Scientist: The target is an ACT domain-containing protein, with this sequence: MEIVHEVTARLENKPGRLAKICSSLAQEKVDIRAVSVMETDGPSVLRFVTSDLEATKRVLTALGTEYKITEVIAAQLDNRTGALAGALERLAEEHINVDYAYVSTASSQGKAVGILHTTNPKRALQILSESTAAPSAEKGSGRRPLHAR

The starting minibinder is: GSNLNAAAPPFGADSEEELERIVRIVLRMAVLLARYYGVELSEADLERIRRRLIALFREAKREGNRAKFMEDLERLEVELIAELKRRRDARRQ

Computed backbone of the complex, before any changes:
Amino acid sequence: MEIVHEVTARLENKPGRLAKICSSLAQEKVDIRAVSVMETDGPSVLRFVTSDLEATKRVLTALGTEYKITEVIAAQLDNRTGALAGALERLAEEHINVDYAYVSTASSQGKAVGILHTTNPKRALQILSESTAAPSAEKGSGRRPLHAR
Amino acid sequence: GSNLNAAAPPFGADSEEELERIVRIVLRMAVLLARYYGVELSEADLERIRRRLIALFREAKREGNRAKFMEDLERLEVELIAELKRRRDARRQ
Repeated sequence: MEIVHEVTARLENKPGRLAKICSSLAQEKVDIRAVSVMETDGPSVLRFVTSDLEATKRVLTALGTEYKITEVIAAQLDNRTGALAGALERLAEEHINVDYAYVSTASSQGKAVGILHTTNPKRALQILSESTAAPSAEKGSGRRPLHAR
Repeated sequence: GSNLNAAAPPFGADSEEELERIVRIVLRMAVLLARYYGVELSEADLERIRRRLIALFREAKREGNRAKFMEDLERLEVELIAELKRRRDARRQ
């Protein structure tokens, strides 16, 4: 689980814009780690995480595509939305707002990447890392805190 | 801008790796676009898209014309979106 950069690109209903992005990323040897199509302000918003942020920026700039970069949490999942739901519940208990979340399925490996956009990514990562690391190494005392159940 | 096709590098020794990457990326985007329109692409649909991508890339490589591939890929996107919209509209009726 880690903080990564997500690119949000506006396609602006220009014909072939998505095709140009795909081909140019492939030409630059950039791979897509996670991707989603979102309709928050219009039908042509693409969100993606790639293997090479700087090459991605060059591609989008060369194509004249408007984009923004944000920090998100990326987690490799066992291809199950239940794991993402558990993370969201954990953050809600700690009063961390999540603006959006999505799952992007890796191809033939059966693994998925969960993406969480939150207003406090460093704090969210700390909370989620504590819950994944807790079982065996962190509880050497053998006692559960009462507030944790 | 307008000079992107003129700036594209020629096809080289790693073009098979580039094709594999193109196919992977485009098929992922096709599935996501389909979901956006509330349409599910079948395995047959994906195989047709894969075969067409490979044919377009190989033809452009044989001709040494990467700009042609870009134009053909743009046409493929337009056709895919039009087909997805038709399937969406058929479900609404």

Colleague: All structures and outcomes here are computed rather than measured, with the effect of each change inferred from how a prediction model scores the interface.

Scientist: The first step changes binder Tyr36 to Gly and Leu56 to Met. What happens?

Colleague: Predicted binding is improved, and both changes are carried forward. Tyr36, in helix 1, hydrogen-bonds to target Glu39 and rests against target Pro43, whereas glycine only grazes Glu39. Position 56, in helix 2, has no lasting target contact with either side chain. The contacts don't explain the gain, and neither change can be credited alone.

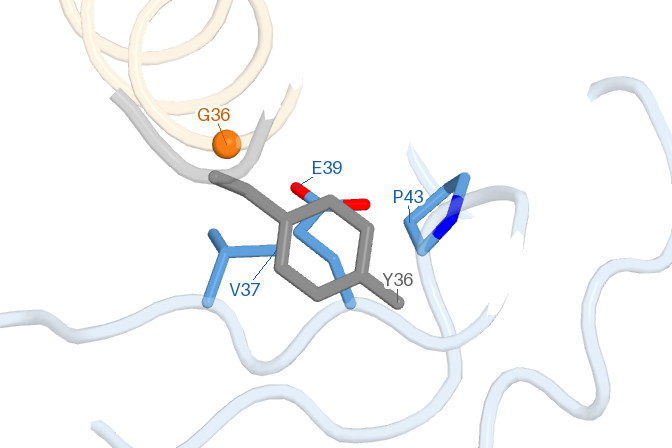
Binder Tyr36 to Gly near target Val37, Glu39 and Pro43, with the old residue in gray, the new one in orange and the target's residues in blue. These views use one predicted model apiece and draw its polar contacts as dashes; the text follows the consensus of the predictions, so the two can differ.

Scientist: What about binder Leu73 to Ile with Glu77 to Asn?

Colleague: That ranks far worse, so both are dropped. In helix 3, Leu73 touches target Ala19, while Glu77 hydrogen-bonds to the backbone of target Gly16, Leu18 and Ala19. A carboxylate suits the exposed amide groups at the start of a helix, and the shorter, neutral asparagine may be a poor substitute. But the variant cannot be placed reliably on the target, and either change could be responsible.

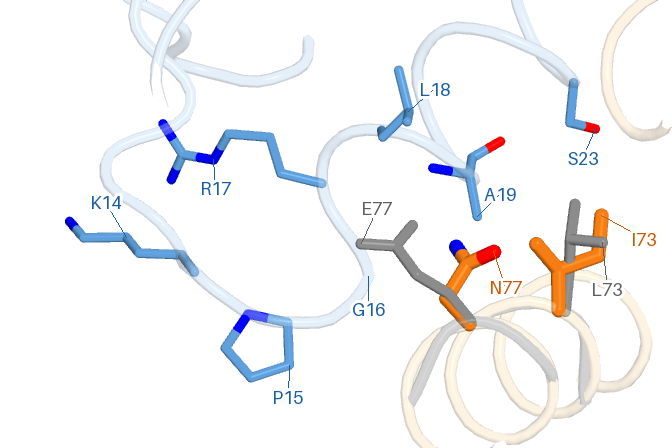
Binder Leu73 to Ile and Glu77 to Asn, overlaid on the earlier design's pose, near target Gly16, Leu18 and Ala19.

Scientist: How does binder Ile22 to Leu fare?

Colleague: Predicted binding is much stronger, making this the best design so far. Isoleucine at this helix 1 position touches target Ala26, and leucine reaches target Ser23 as well. Nearby, binder Arg21 and Arg24 gain salt bridges to target Asp31, though Arg21 loses a backbone hydrogen bond. Leucine branches farther from the backbone, which may let it fit the target helix more snugly.

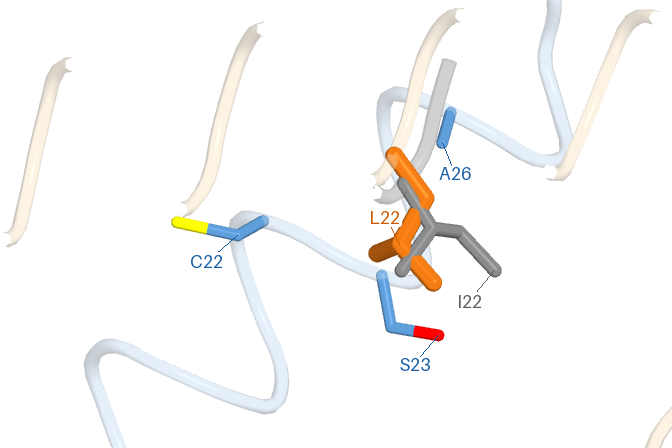
Binder Ile22 to Leu beside target Cys22, Ser23 and Ala26.

Scientist: And binder Arg66 to Gln together with Met70 to Thr?

Colleague: The pair is inferior by the score and is left behind. Both sit in helix 3. Arg66 lies against target Gln27, which glutamine hardly reaches. Met70 spans target Lys20 and Ser23, while threonine keeps only Lys20. The shorter side chains may cover this helix less well, though their effects can't be separated here.

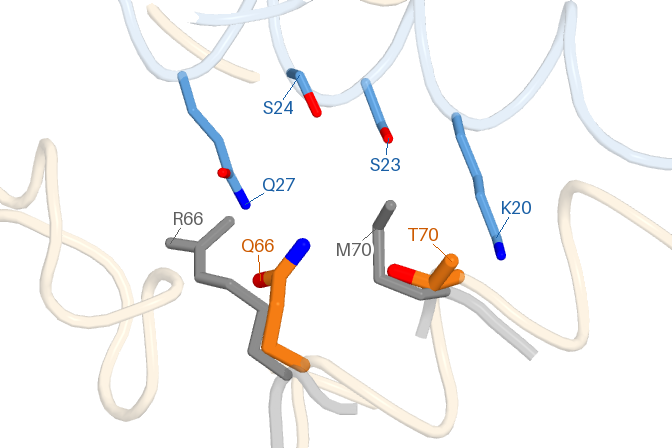
Binder Arg66 to Gln and Met70 to Thr, with target Lys20, Ser23, Ser24 and Gln27.

Scientist: What does binder Arg66 to Met do by itself?

Colleague: It reduces predicted binding, so arginine stays. Methionine fails to maintain the contact with target Gln27, and binder Glu18 loses touch with target Ala26. A long, polar side chain seems useful here, which suggests that losing Arg66 also contributes to the previous result.

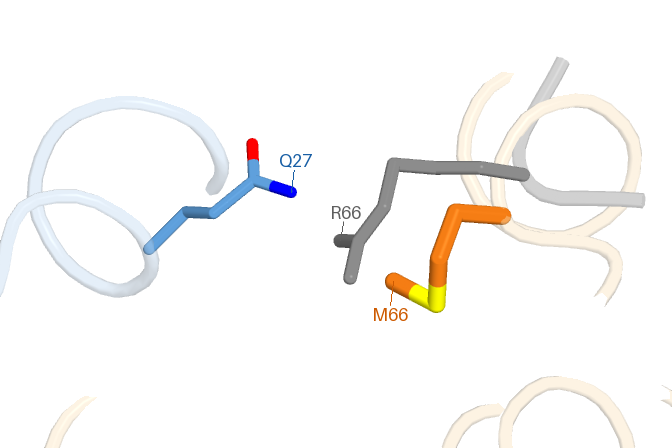
Binder Arg66 to Met near target Gln27.

Scientist: Suppose the binder changes are Leu4 to Phe and Arg28 to Val.

Colleague: Predicted binding is essentially unchanged, and neither is kept. Position 4, in a loop, has no persistent target contact before or after this step. Arg28, in helix 1, hydrogen-bonds to target Ser104 and the backbone of target Ile32 and Thr105, and touches target Val35. Valine trades all that for contact with target Ala106, so those bonds may add little overall.

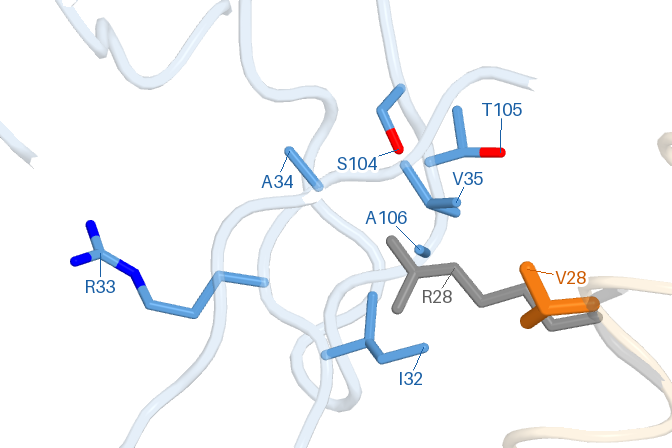
Binder Arg28 to Val among target Ile32, Val35, Ser104, Thr105 and Ala106.

Scientist: What follows from binder Leu22 to Arg?

Colleague: Predicted binding is far weaker, and leucine is retained. Leu22 nestles against target Ser23 and Ala26, while the arginine variant has no dependable modelled arrangement on the target. A long, charged side chain is probably hard to accommodate where a compact hydrophobic one fits.

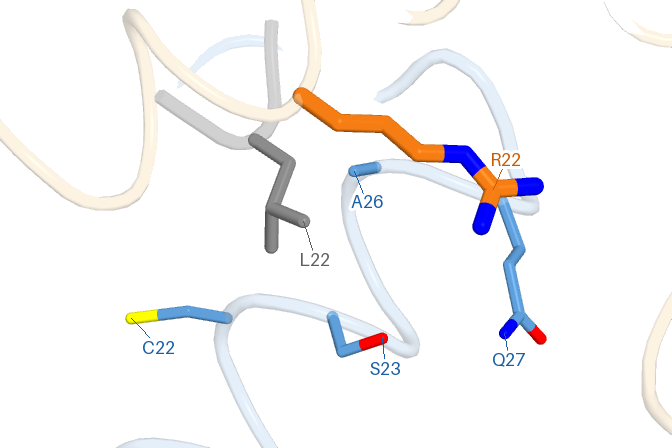
Binder Leu22 to Arg, with target Cys22, Ser23, Ala26 and Gln27.

Scientist: How about binder Arg28 to Ile alone?

Colleague: It ranks level with the best design so far, which stays as it is. Like valine, isoleucine meets target Ala106 and gives up the arginine's hydrogen bonds. Polar groups must shed water to bond with each other, which may be why exchanging those bonds for a nonpolar contact costs so little.

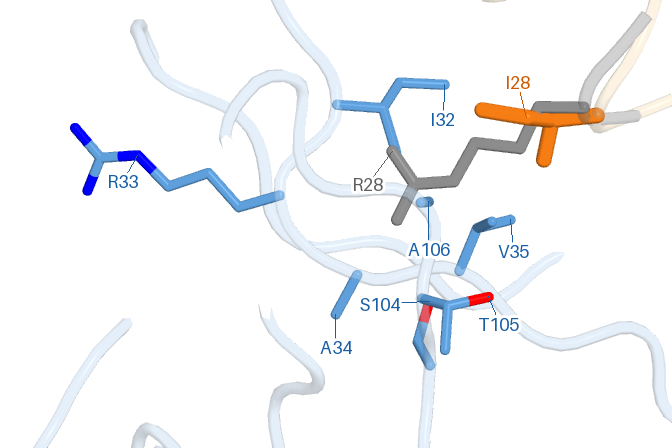
Binder Arg28 to Ile near target Ile32, Val35, Ser104, Thr105 and Ala106.

Scientist: What is the effect of binder Leu32 to Ala?

Colleague: The variant is superior by the score and becomes the best design so far. Leucine, in helix 1, contacts Val35 and Val37 on a target strand, whereas alanine sits against Val35 and Ser36. The smaller side chain may let the helix settle more comfortably on that strand. Other contacts shift too: binder Arg21 regains its hydrogen bond to the backbone of target Ala26 and loses its salt bridge to target Asp31.

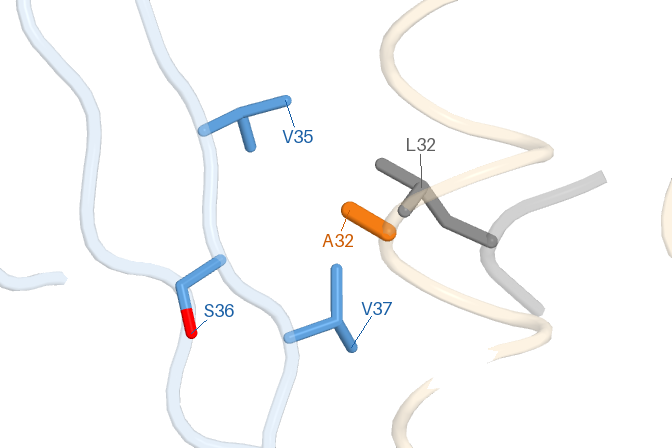
Binder Leu32 to Ala beside target Val35, Ser36 and Val37.

Scientist: And binder Glu74 to Leu?

Colleague: Predicted binding is sharply reduced, so the change is discarded. Glu74, in helix 3, touches only target Gly16 at this stage, and the leucine variant's placement is too uncertain to read. That modest contact doesn't explain so large a drop. One possibility is that a negative charge suits the neighborhood of target Arg17 and Lys20.

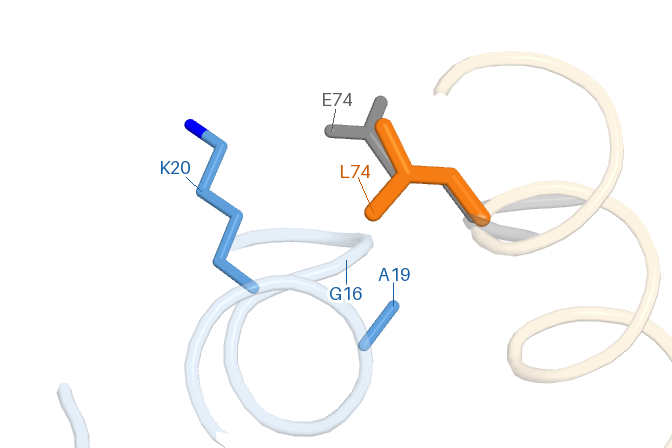
Binder Glu74 to Leu, overlaid on the earlier design's pose, near target Gly16, Ala19 and Lys20.

Scientist: What comes of binder Ala32 to Phe with Tyr37 to Asp?

Colleague: Together they rank much worse, and neither is adopted. Phenylalanine reaches target Leu46 in place of alanine's contacts with target Val35 and Ser36. Farther along helix 1, Tyr37 leans on target Glu39, while aspartate makes no stable contact. Bulk at position 32 may crowd the strand, consistent with alanine outranking leucine, but aspartate could also repel target Glu39. This step can't tell those causes apart.

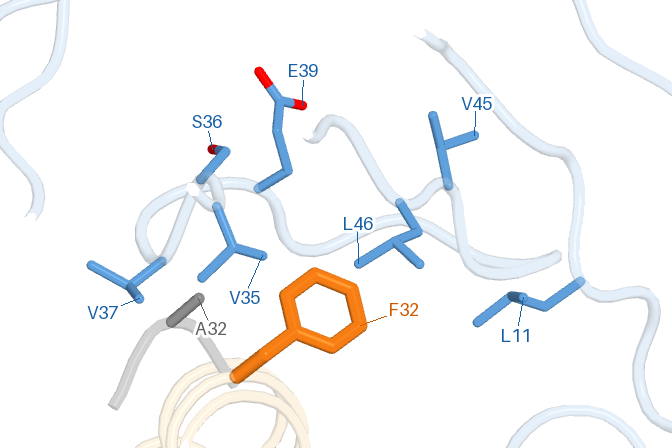
Binder Ala32 to Phe among target Val35, Ser36, Val37, Glu39 and Leu46.

Scientist: Take binder Leu33 to Val with Met70 to Leu. How does that compare?

Colleague: There is no appreciable difference in predicted binding, so Leu33 and Met70 remain. In helix 1, position 33 exchanges contacts with target Leu18 and Glu39 for one with target Val37. Leucine at 70 keeps target Lys20 but lets go of target Ser23. Both positions seem to accept another hydrophobic residue, unless the effects cancel.

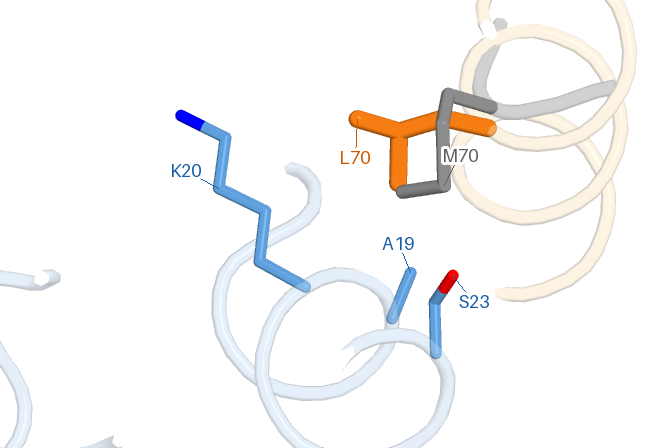
Binder Met70 to Leu beside target Ala19, Lys20 and Ser23.

Scientist: What about binder Arg28 to Tyr?

Colleague: The two are comparable by the score, and arginine is kept. Arg28 now hydrogen-bonds to target Ile32, Arg33 and Ser104, mostly through their backbone. Tyrosine loses those bonds but still lies against target Ile32, Val35, Thr105 and Ala106. Taken with valine and isoleucine, this points to a tolerant position.

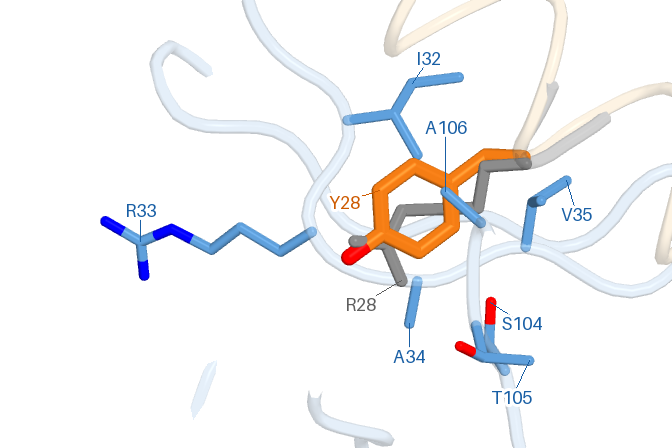
Binder Arg28 to Tyr, with target Ile32, Arg33, Val35, Ser104, Thr105 and Ala106.

Scientist: Where does binder Ile25 to Val rank?

Colleague: It roughly ties with the best design so far and isn't carried forward. Ile25, in helix 1, contacts target Cys22, Leu25, Ala26, Asp31 and Ile32. Valine, a carbon smaller, loses target Leu25 and Ala26 but holds the rest, apparently covering enough of this largely hydrophobic patch.

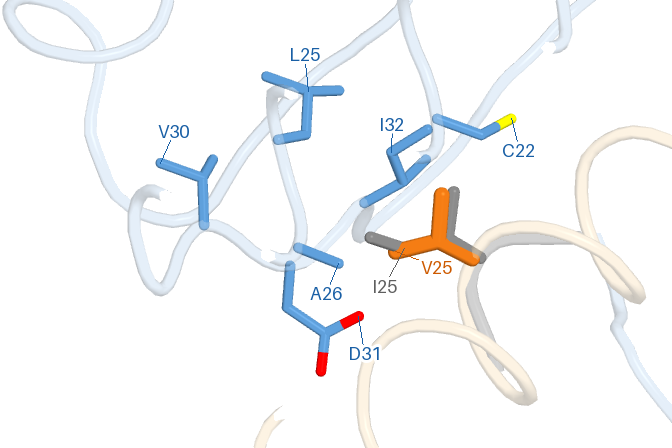
Binder Ile25 to Val among target Cys22, Leu25, Ala26, Asp31 and Ile32.

Scientist: And binder Met29 to Glu?

Colleague: Predicted binding is weaker, so methionine stays. From helix 1, Met29 reaches into a nonpolar cluster of target Leu18, Cys22, Val35 and Leu46. Glutamate occupies much the same place, exchanging target Leu46 for Ile32. The likely cost is burying a charge among side chains that cannot compensate for it.

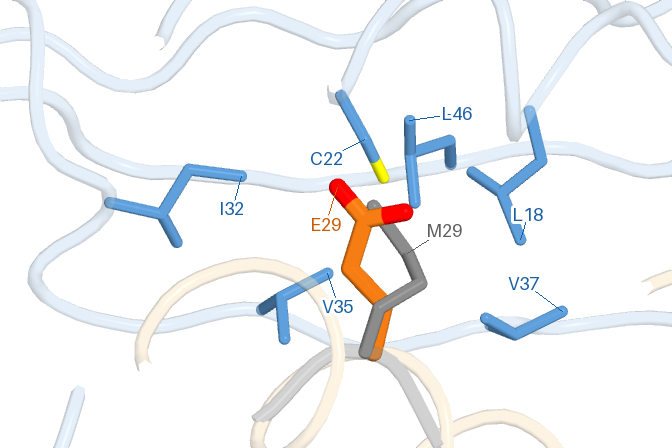
Binder Met29 to Glu near target Leu18, Cys22, Ile32, Val35 and Leu46.

Scientist: Which design ranks best overall?

Colleague: The one combining Tyr36 to Gly, Leu56 to Met, Ile22 to Leu and Leu32 to Ala. Its predicted binding is far stronger than the starting design's, and its interface is modelled with confidence.

Its sequence is: GSNLNAAAPPFGADSEEELERLVRIVLRMAVALARGYGVELSEADLERIRRRLIAMFREAKREGNRAKFMEDLERLEVELIAELKRRRDARRQ

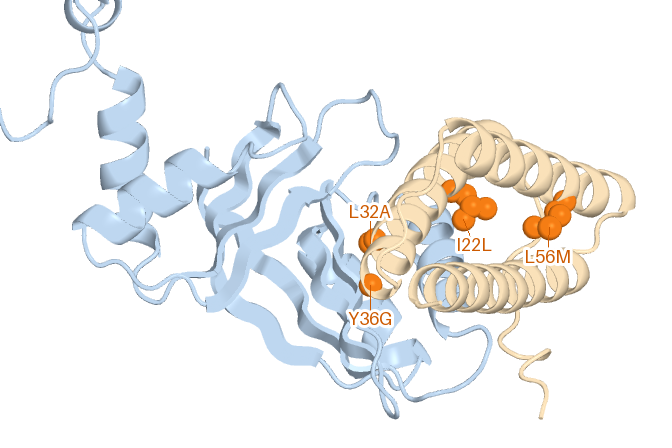
The whole final complex, with the target in pale blue, the binder in pale orange and the side chains that differ from the start as orange spheres.

Scientist: So what does this target want from a binder?

Colleague: On binder helix 1, the predictions favor hydrophobic side chains of suitable shape and size: leucine at 22 against target Ala26, methionine at 29 in the nonpolar cluster, and a small alanine at 32 against the target strand. Binder position 25 takes isoleucine or valine, and 28 accepts quite different residues despite arginine's hydrogen bonds. Glycine at 36 and methionine at 56 are supported only as a pair.

On binder helix 3, they favor keeping Arg66 beside target Gln27 and Glu74 near target Gly16. They also favor retaining Leu73 against target Ala19 and Glu77 at the start of that target helix, though those two are only changed together.

The changes to avoid, by these predictions, are arginine at binder position 22, glutamate at 29, and nonpolar replacements at 66 or 74. Bulk at 32 also looks unfavorable, particularly phenylalanine combined with aspartate at 37.